Minibinder variants against Brachyspira GrdX

The target is GrdX, a putative component of the glycine reductase complex from Brachyspira; the sequence used may be just one domain of it. The site consists mainly of a long loop and neighbouring helices, with both hydrophobic and charged side chains.

Target sequence: MNCIVVTNNPKIFEQVRSKNAEIIYMSDSDFMEVLCKVRDFVHSGYQLLTHPIVSSIKPYETPYKSVALSKGSELDLYSLELIENAIELTKNFLDKPRRKLTKEIDEDFRLIDYKLVIGAIENIL

Starting binder, 83 residues: SRRRELWREIDELFKRLAELFDAGDDGGVTEEEAQRAIQRLREFLRRKGLSELFPHILRFFKALGFTRAEIVVASAQIMVHFQ

Folding the sequences together gives this model.
Amino acid sequence: MNCIVVTNNPKIFEQVRSKNAEIIYMSDSDFMEVLCKVRDFVHSGYQLLTHPIVSSIKPYETPYKSVALSKGSELDLYSLELIENAIELTKNFLDKPRRKLTKEIDEDFRLIDYKLVIGAIENIL
Amino acid sequence: SRRRELWREIDELFKRLAELFDAGDDGGVTEEEAQRAIQRLREFLRRKGLSELFPHILRFFKALGFTRAEIVVASAQIMVHFQ
């Protein structure tokens, strides 16, 4: 299976090593920029393997987003609907102040995002 | 299909979480109801071999000031994801 993981989460970049998954690591990008990149891949014929906002239990609070996709041959309209909805919902939180995160809470966000995306694609890795 | 149905459920739960966040209240959820949701999440994670996540999730809820309603919805969302 040809799988990519689009992510700004350093735990994904540091810990995922698989010939079956290419990591698109966007180290300087925010949550919204990751979603917009995912939308670009969907327009290129990729299909979502993971829900685009599930690892974001409270979206305006987490800086991290990881999304797994598989390469297809045509635009998947369901994937497009999901990513567009995720982007629209995320825009609703852009004007809210983000809390300052302690080191421990930042690590918790990284771990939760990592476990959610890896758990969804473990059969590929 | 099974995956589409799970993703619709996740989408609905996320929309409810966003509405609860905008409302800024407990949504009529009692402390007892929130505690029961937390205990169901703990047992679910234990059964899935994910017990290591539970203390991180609890610290996350506390540190970010999740309302009781947000805890109930977020707990369900996590459980649906790991099914």

The target loop runs roughly from Leu49 to Thr62. Binder helix 1 lies along it, helix 3 meets the target helix bearing Asp108 and Ile112, and helix 4 reaches both. Every structure here is a computed model, and every outcome is a prediction drawn from those models rather than a measurement. Each step is compared with the baseline, the best design up to that point.

The first step is Arg59Lys in helix 3, where the arginine rests on target Ile105 and forms a salt bridge with Asp108. Predicted affinity is lower, and the baseline stands. The variant cannot be placed on the target reliably, so its contacts are unknown. Since lysine keeps the charge, arginine's reach or its broad hydrogen-bonding group may be what matters.

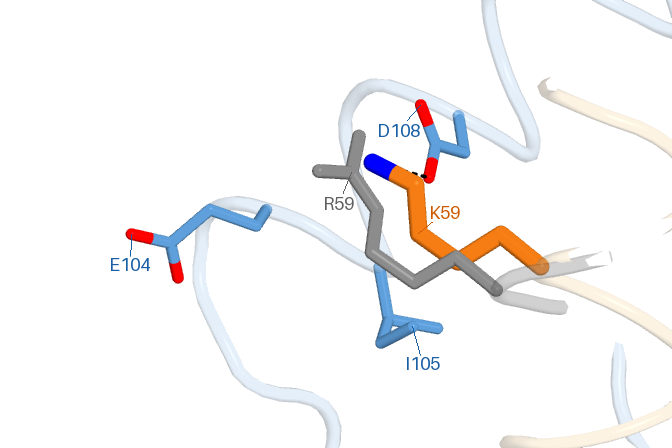
Arg59Lys, with the old side chain in gray, the new one in orange, and target Glu104, Ile105 and Asp108 in blue. In every panel, a dashed line is a polar contact in that particular model; the text counts only contacts that most of the models share.

Phe21Asp and Phe66Leu come together. Phe21 in helix 1 touches target Lys58, Tyr60, Phe93 and Lys96, while Phe66, in a binder loop, touches target Ile57 and Lys58. The pair is superior by the score and enters the baseline. Asp21 forms salt bridges with both lysines and a hydrogen bond with Tyr60, whereas Leu66 only grazes Lys58. An acid plausibly suits the two positive charges better than a ring does, though neither change is tested alone.

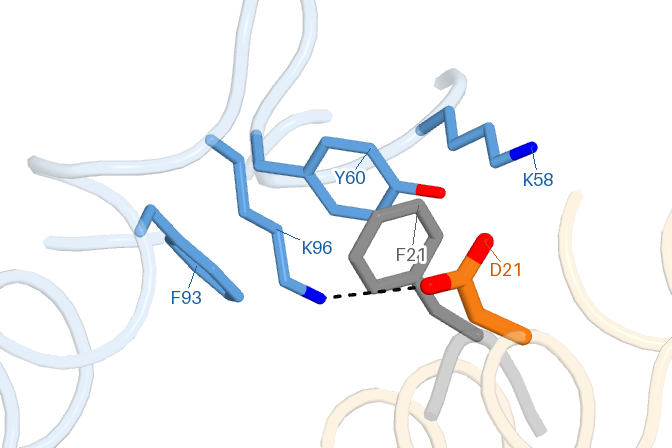
Phe21Asp with target Lys58, Tyr60, Phe93 and Lys96.

Ala63Glu replaces a helix 3 alanine lying against target Ile105. Predicted affinity is about the same, so alanine stays. The glutamate also touches Ile105, and its backbone hydrogen-bonds to target Arg99. Neither contact needs an acidic group, which may be why it adds nothing.

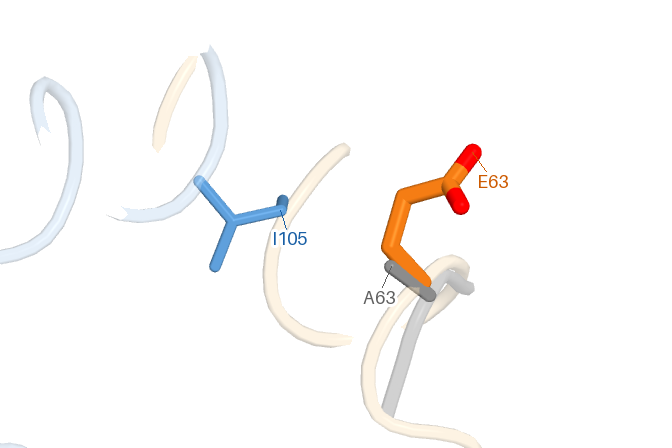
Ala63Glu beside target Ile105.

The next step combines Arg59Met with Ile78Ala. Arg59 contacts target Ile105 and pairs with Asp108; Ile78, in helix 4, just brushes target Ile57. The variant is far inferior by the score and is dropped. Modelling yields no trustworthy arrangement of the complex. Losing the salt bridge is a reasonable suspect, given that even lysine falls short here, but the smaller side chain at 78 may contribute.

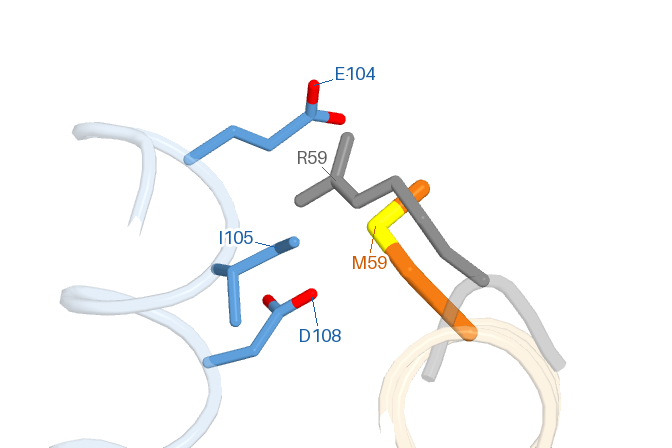
Arg59Met with target Glu104, Ile105 and Asp108.

In helix 3, His56Pro replaces a histidine that hydrogen-bonds to target Asp108 and leans on Leu111. The change is predicted to be helpful and is kept. Proline sits against Asp108 without the hydrogen bond, so the contacts do not explain the gain. Its rigid ring might favor a useful backbone shape in this part of the helix.

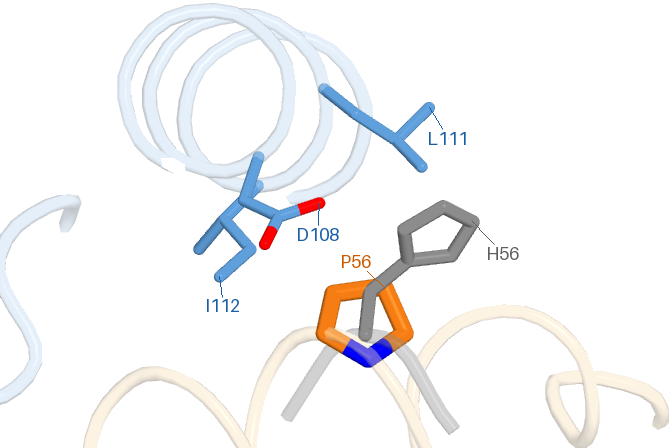
His56Pro with target Asp108, Leu111 and Ile112.

Ile57Val shortens the binder's own Ile57, a helix 3 residue touching target Ile112. The score hardly moves, and isoleucine remains. Valine still reaches Ile112, suggesting that the extra carbon is dispensable.

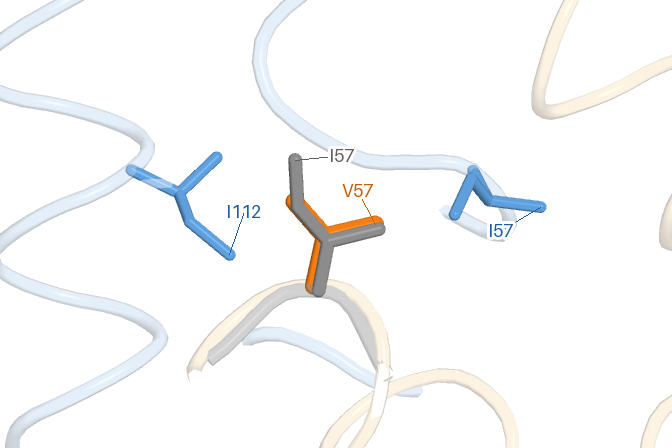
Binder Ile57Val with target Ile57 and Ile112.

Ile10Val is paired with Leu66Val. Ile10 in helix 1 lies against target His51 and Val54, and Leu66 against target Lys58. Together they are predicted to be harmless but no help, and neither is retained. Val10 keeps only His51, and Val66 has no consistent partner. The lost contacts seem to carry little weight.

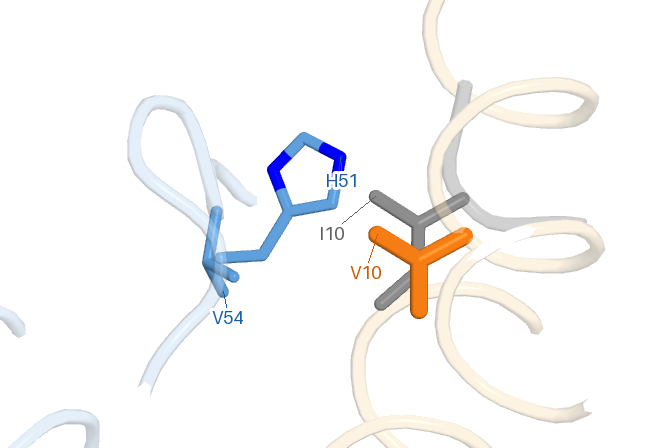
Ile10Val beside target His51 and Val54.

Phe14Gly removes a helix 1 ring that contacts target His51, Ile53, Val54 and Pro59. Predicted affinity is higher, making this the new baseline. Glycine scarcely reaches target Ser55, but binder Leu17 and Phe60 now meet target Ser56, and binder Leu53 meets target Ile112, while a few other contacts lapse. The bulky ring may have kept the target loop from settling against the rest of the binder.

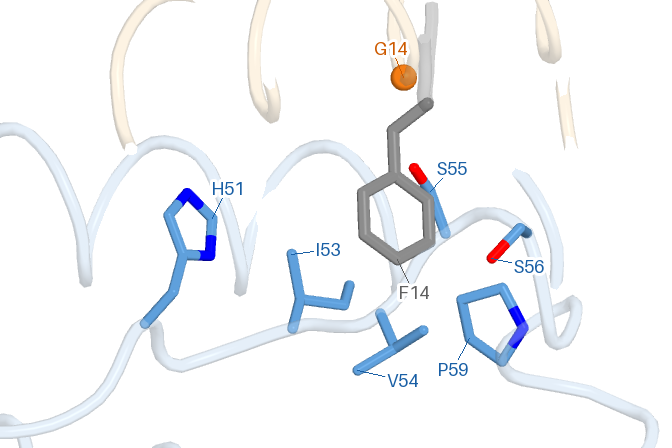
Phe14Gly with target His51, Ile53, Val54, Ser55, Ser56 and Pro59.

Ile10Arg changes a residue whose only target partner is now His51. The result is inferior by the score, so Ile10 stays. Arginine touches target His51, Ile53 and Ser55 and hydrogen-bonds to the backbone of Ile53 and Val54, while binder Phe60 loses target Ser56 and Ile57. A long, charged side chain may disturb the loop's fit by more than its new bonds repay.

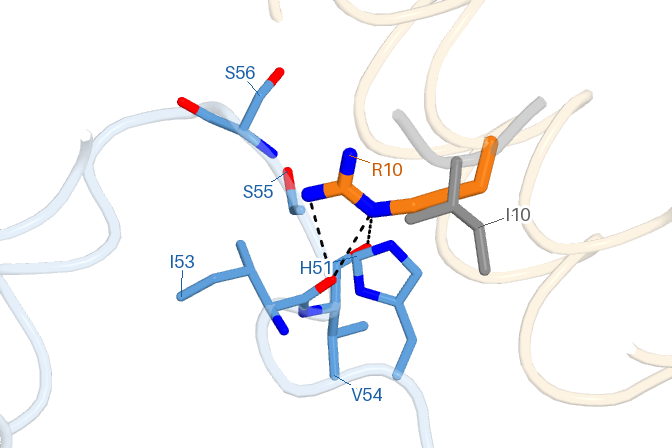
Ile10Arg with target His51, Ile53, Val54 and Ser55.

Pro56Gln and Ala74Gln share a step. Pro56 rests on target Asp108 and Ile112, and Ala74 in helix 4 makes glancing contact with target Ser56. Predicted affinity is much lower, and both changes are discarded. Gln56 only skims target Asp108 and Leu111, while Gln74 hydrogen-bonds to the target backbone from Ser56 to Lys58. The cause could be the loss of proline, crowding of the loop, or both.

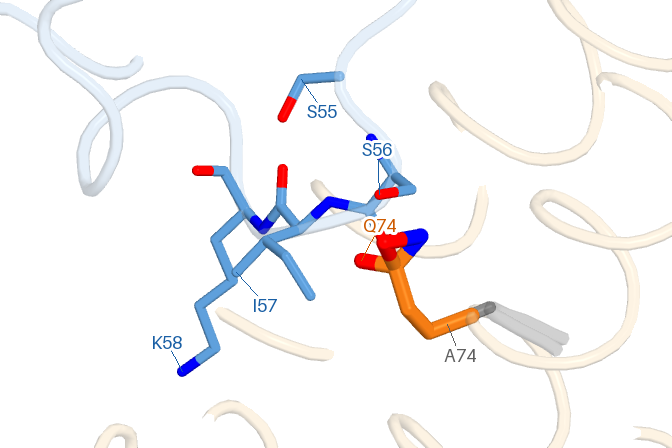
Ala74Gln with target Ser55, Ser56, Ile57 and Lys58.

Arg8Met and Ile78Thr alter two residues in light contact with the target, Arg8 of helix 1 at Tyr78 and Ile78 of helix 4 at Ser56. The variant is about level by the score, leaving the baseline as it is. Met8 stays at the fringe of target Tyr78, and Thr78 finds no lasting contact. Both positions are probably peripheral to binding.

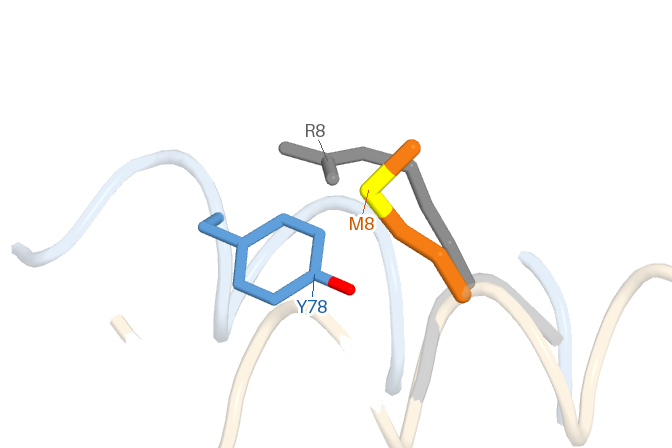
Arg8Met near target Tyr78.

Trp7Glu replaces a helix 1 tryptophan that spans target Leu48, Leu49, Thr50, His51, Tyr78 and Leu82. It is predicted to be very harmful, and tryptophan is retained. Of those partners, glutamate keeps just His51, with a backbone hydrogen bond, and Leu82. A smaller, charged side chain presumably cannot cover this largely nonpolar patch as the broad indole does.

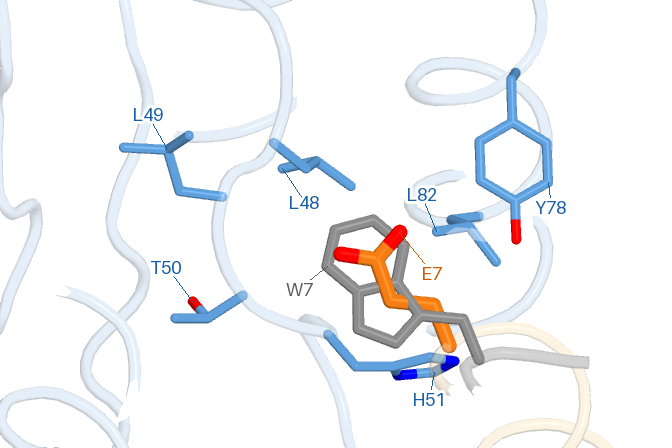
Trp7Glu with target Leu48, Leu49, Thr50, His51, Tyr78 and Leu82.

Ile57Tyr returns to binder position 57, where isoleucine now only grazes target Ile112. Predicted affinity is essentially unchanged, and the change is not adopted. Tyrosine lies against target Ile57 and Ile112, but binder Gln77 loses hydrogen bonds to target Ser55 and Ser56. There appears to be room for a ring, with gains and losses cancelling.

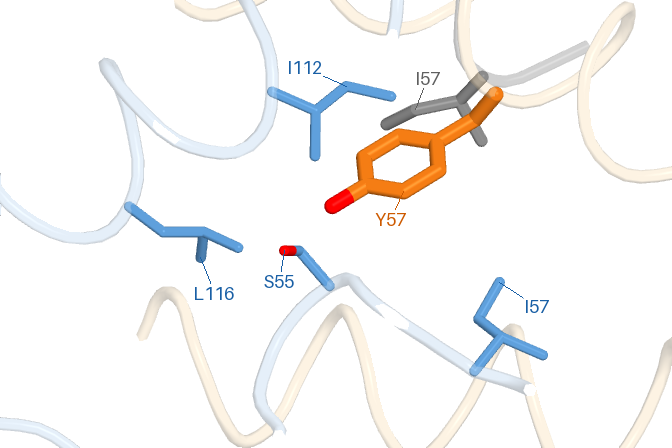
Binder Ile57Tyr with target Ser55, Ile57, Ile112 and Leu116.

Ile57Lys swaps the same isoleucine, at the edge of target Ile112, for a basic residue. This variant is far inferior by the score and is set aside. Lysine touches Ile112 and hydrogen-bonds to the backbone of target Ser55, while binder Leu17 and Phe60 lose target Ser56. Because valine and tyrosine are both tolerated, the likely cost is placing a charge in hydrophobic surroundings.

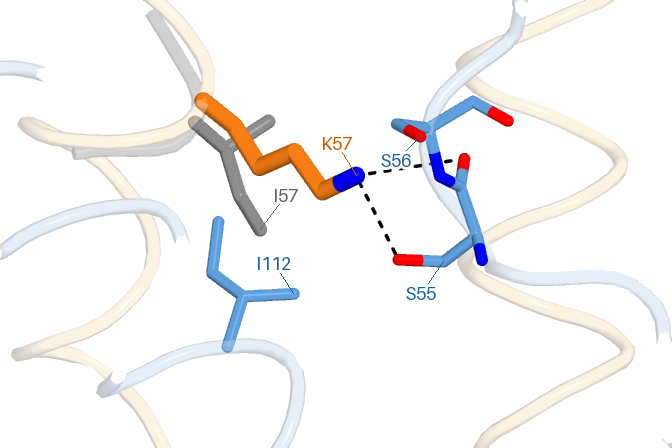
Binder Ile57Lys with target Ser55, Ser56 and Ile112.

Arg4Glu reverses the charge of a helix 1 residue resting on target Tyr78. The change is predicted to be harmful, so Arg4 remains. Glutamate keeps that contact and adds a backbone hydrogen bond to the tyrosine, while binder Phe60 loses target Ser56. These contacts offer no clear explanation, although arginine may sit more favorably against an aromatic ring.

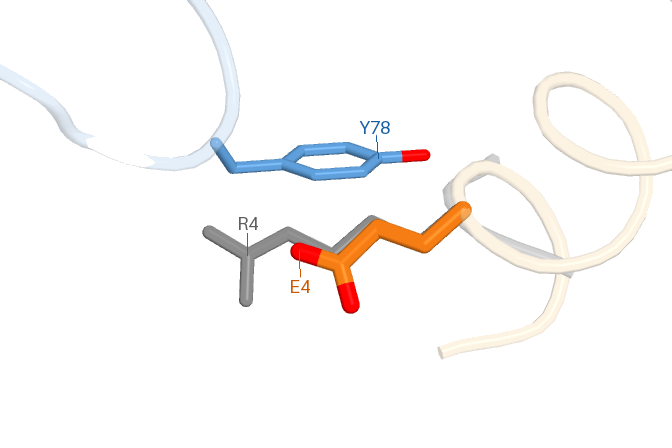
Arg4Glu beside target Tyr78.

In helix 4, His81Ser replaces a histidine that meets target His51, Val54 and Leu116. The variant is superior by the score and becomes the baseline. Serine keeps Val54 and hydrogen-bonds to both the backbone and the side chain of target Ser55. Binder Ile10 also gains target Ile53 and Val54. A small hydroxyl-bearing residue seems to give the loop both space and a polar partner.

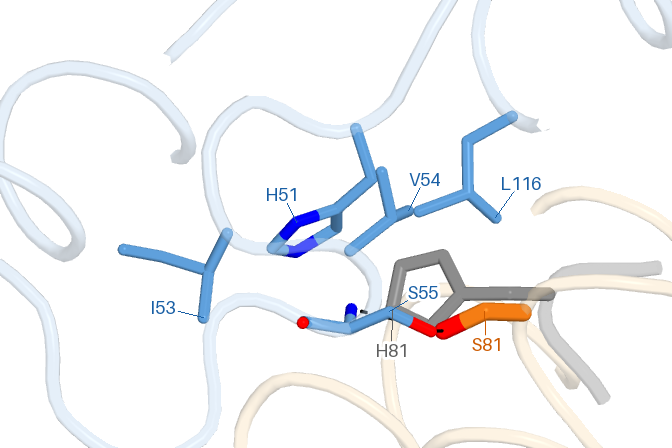
His81Ser with target His51, Val54, Ser55 and Leu116.

Phe60Val alters a helix 3 residue set among target Ile57, Phe109 and Ile112. Predicted affinity is higher, and valine is carried forward. It keeps Phe109 and Ile112 and trades Ile57 for target Asp108, while binder Leu64 shifts from target Thr62 to Glu61. A compact hydrophobic side chain may let the binder and target helices fit together more comfortably.

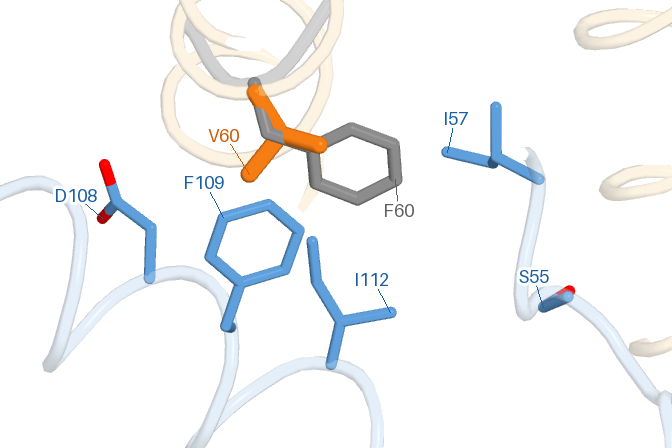
Phe60Val with target Ile57, Asp108, Phe109 and Ile112.

Gly14Ser comes with Ala63Leu. Gly14 lies just within reach of target Leu89; Ala63 touches target Ile105 and hydrogen-bonds through its backbone to Arg99. The pair is predicted to be harmless, with no real gain, and is not kept. Ser14 brushes target Ile53 and Leu89, and Leu63 spreads over target Arg99, Leu101, Ile105 and Phe109. Binder Val60 loses target Asp108 and Ile112, which may offset the added packing.

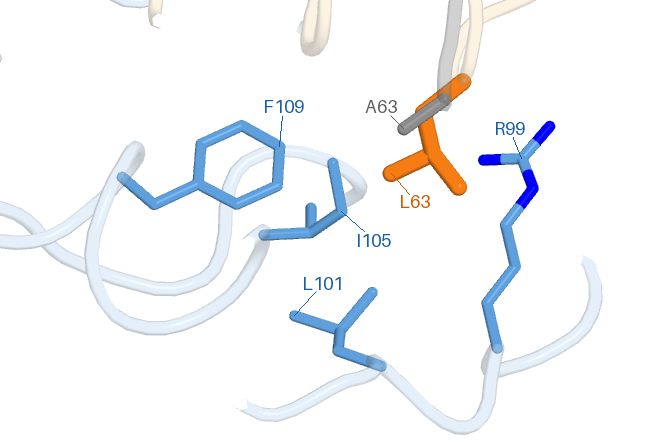
Ala63Leu with target Arg99, Leu101, Ile105 and Phe109.

The best design overall carries Phe14Gly, Phe21Asp, His56Pro, Phe60Val, Phe66Leu and His81Ser. It is far superior to the start by the score, and its interface is modelled with confidence.

Final sequence: SRRRELWREIDELGKRLAELDDAGDDGGVTEEEAQRAIQRLREFLRRKGLSELFPPILRVFKALGLTRAEIVVASAQIMVSFQ

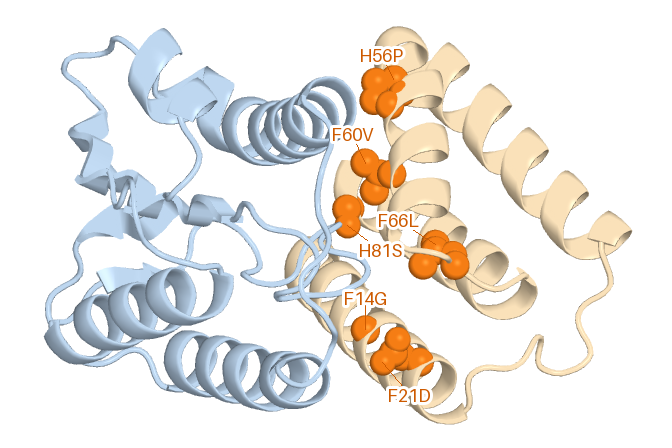
The final complex, with the target in pale blue, the binder in pale orange, and side chains that differ from the start as orange spheres.

The predictions favor a binder anchored by tryptophan at position 7, covering the target patch from Leu48 to His51 along with Tyr78 and Leu82, and by arginine at 59, which pairs with target Glu104 and Asp108 in the final model. Against that same target helix they prefer proline at 56 and a compact hydrophobic residue at 60, and accept uncharged side chains of varied size at 57. Facing the target loop they favor small residues: glycine at 14, and serine at 81 to hydrogen-bond with target Ser55. Aspartate at 21 complements target Lys58 and Lys96, though its benefit is seen only together with leucine at 66.

The predictions argue against charged replacements for binder Trp7, Ile10 and Ile57, an acid at 4, lysine in place of Arg59, bulky rings at 14 and 60, and the glutamine pair at 56 and 74. Binder position 63 tolerates larger residues without evident benefit. Extra contacts alone are a poor guide here: the favored designs keep the two anchors and appear to leave the target loop room to settle.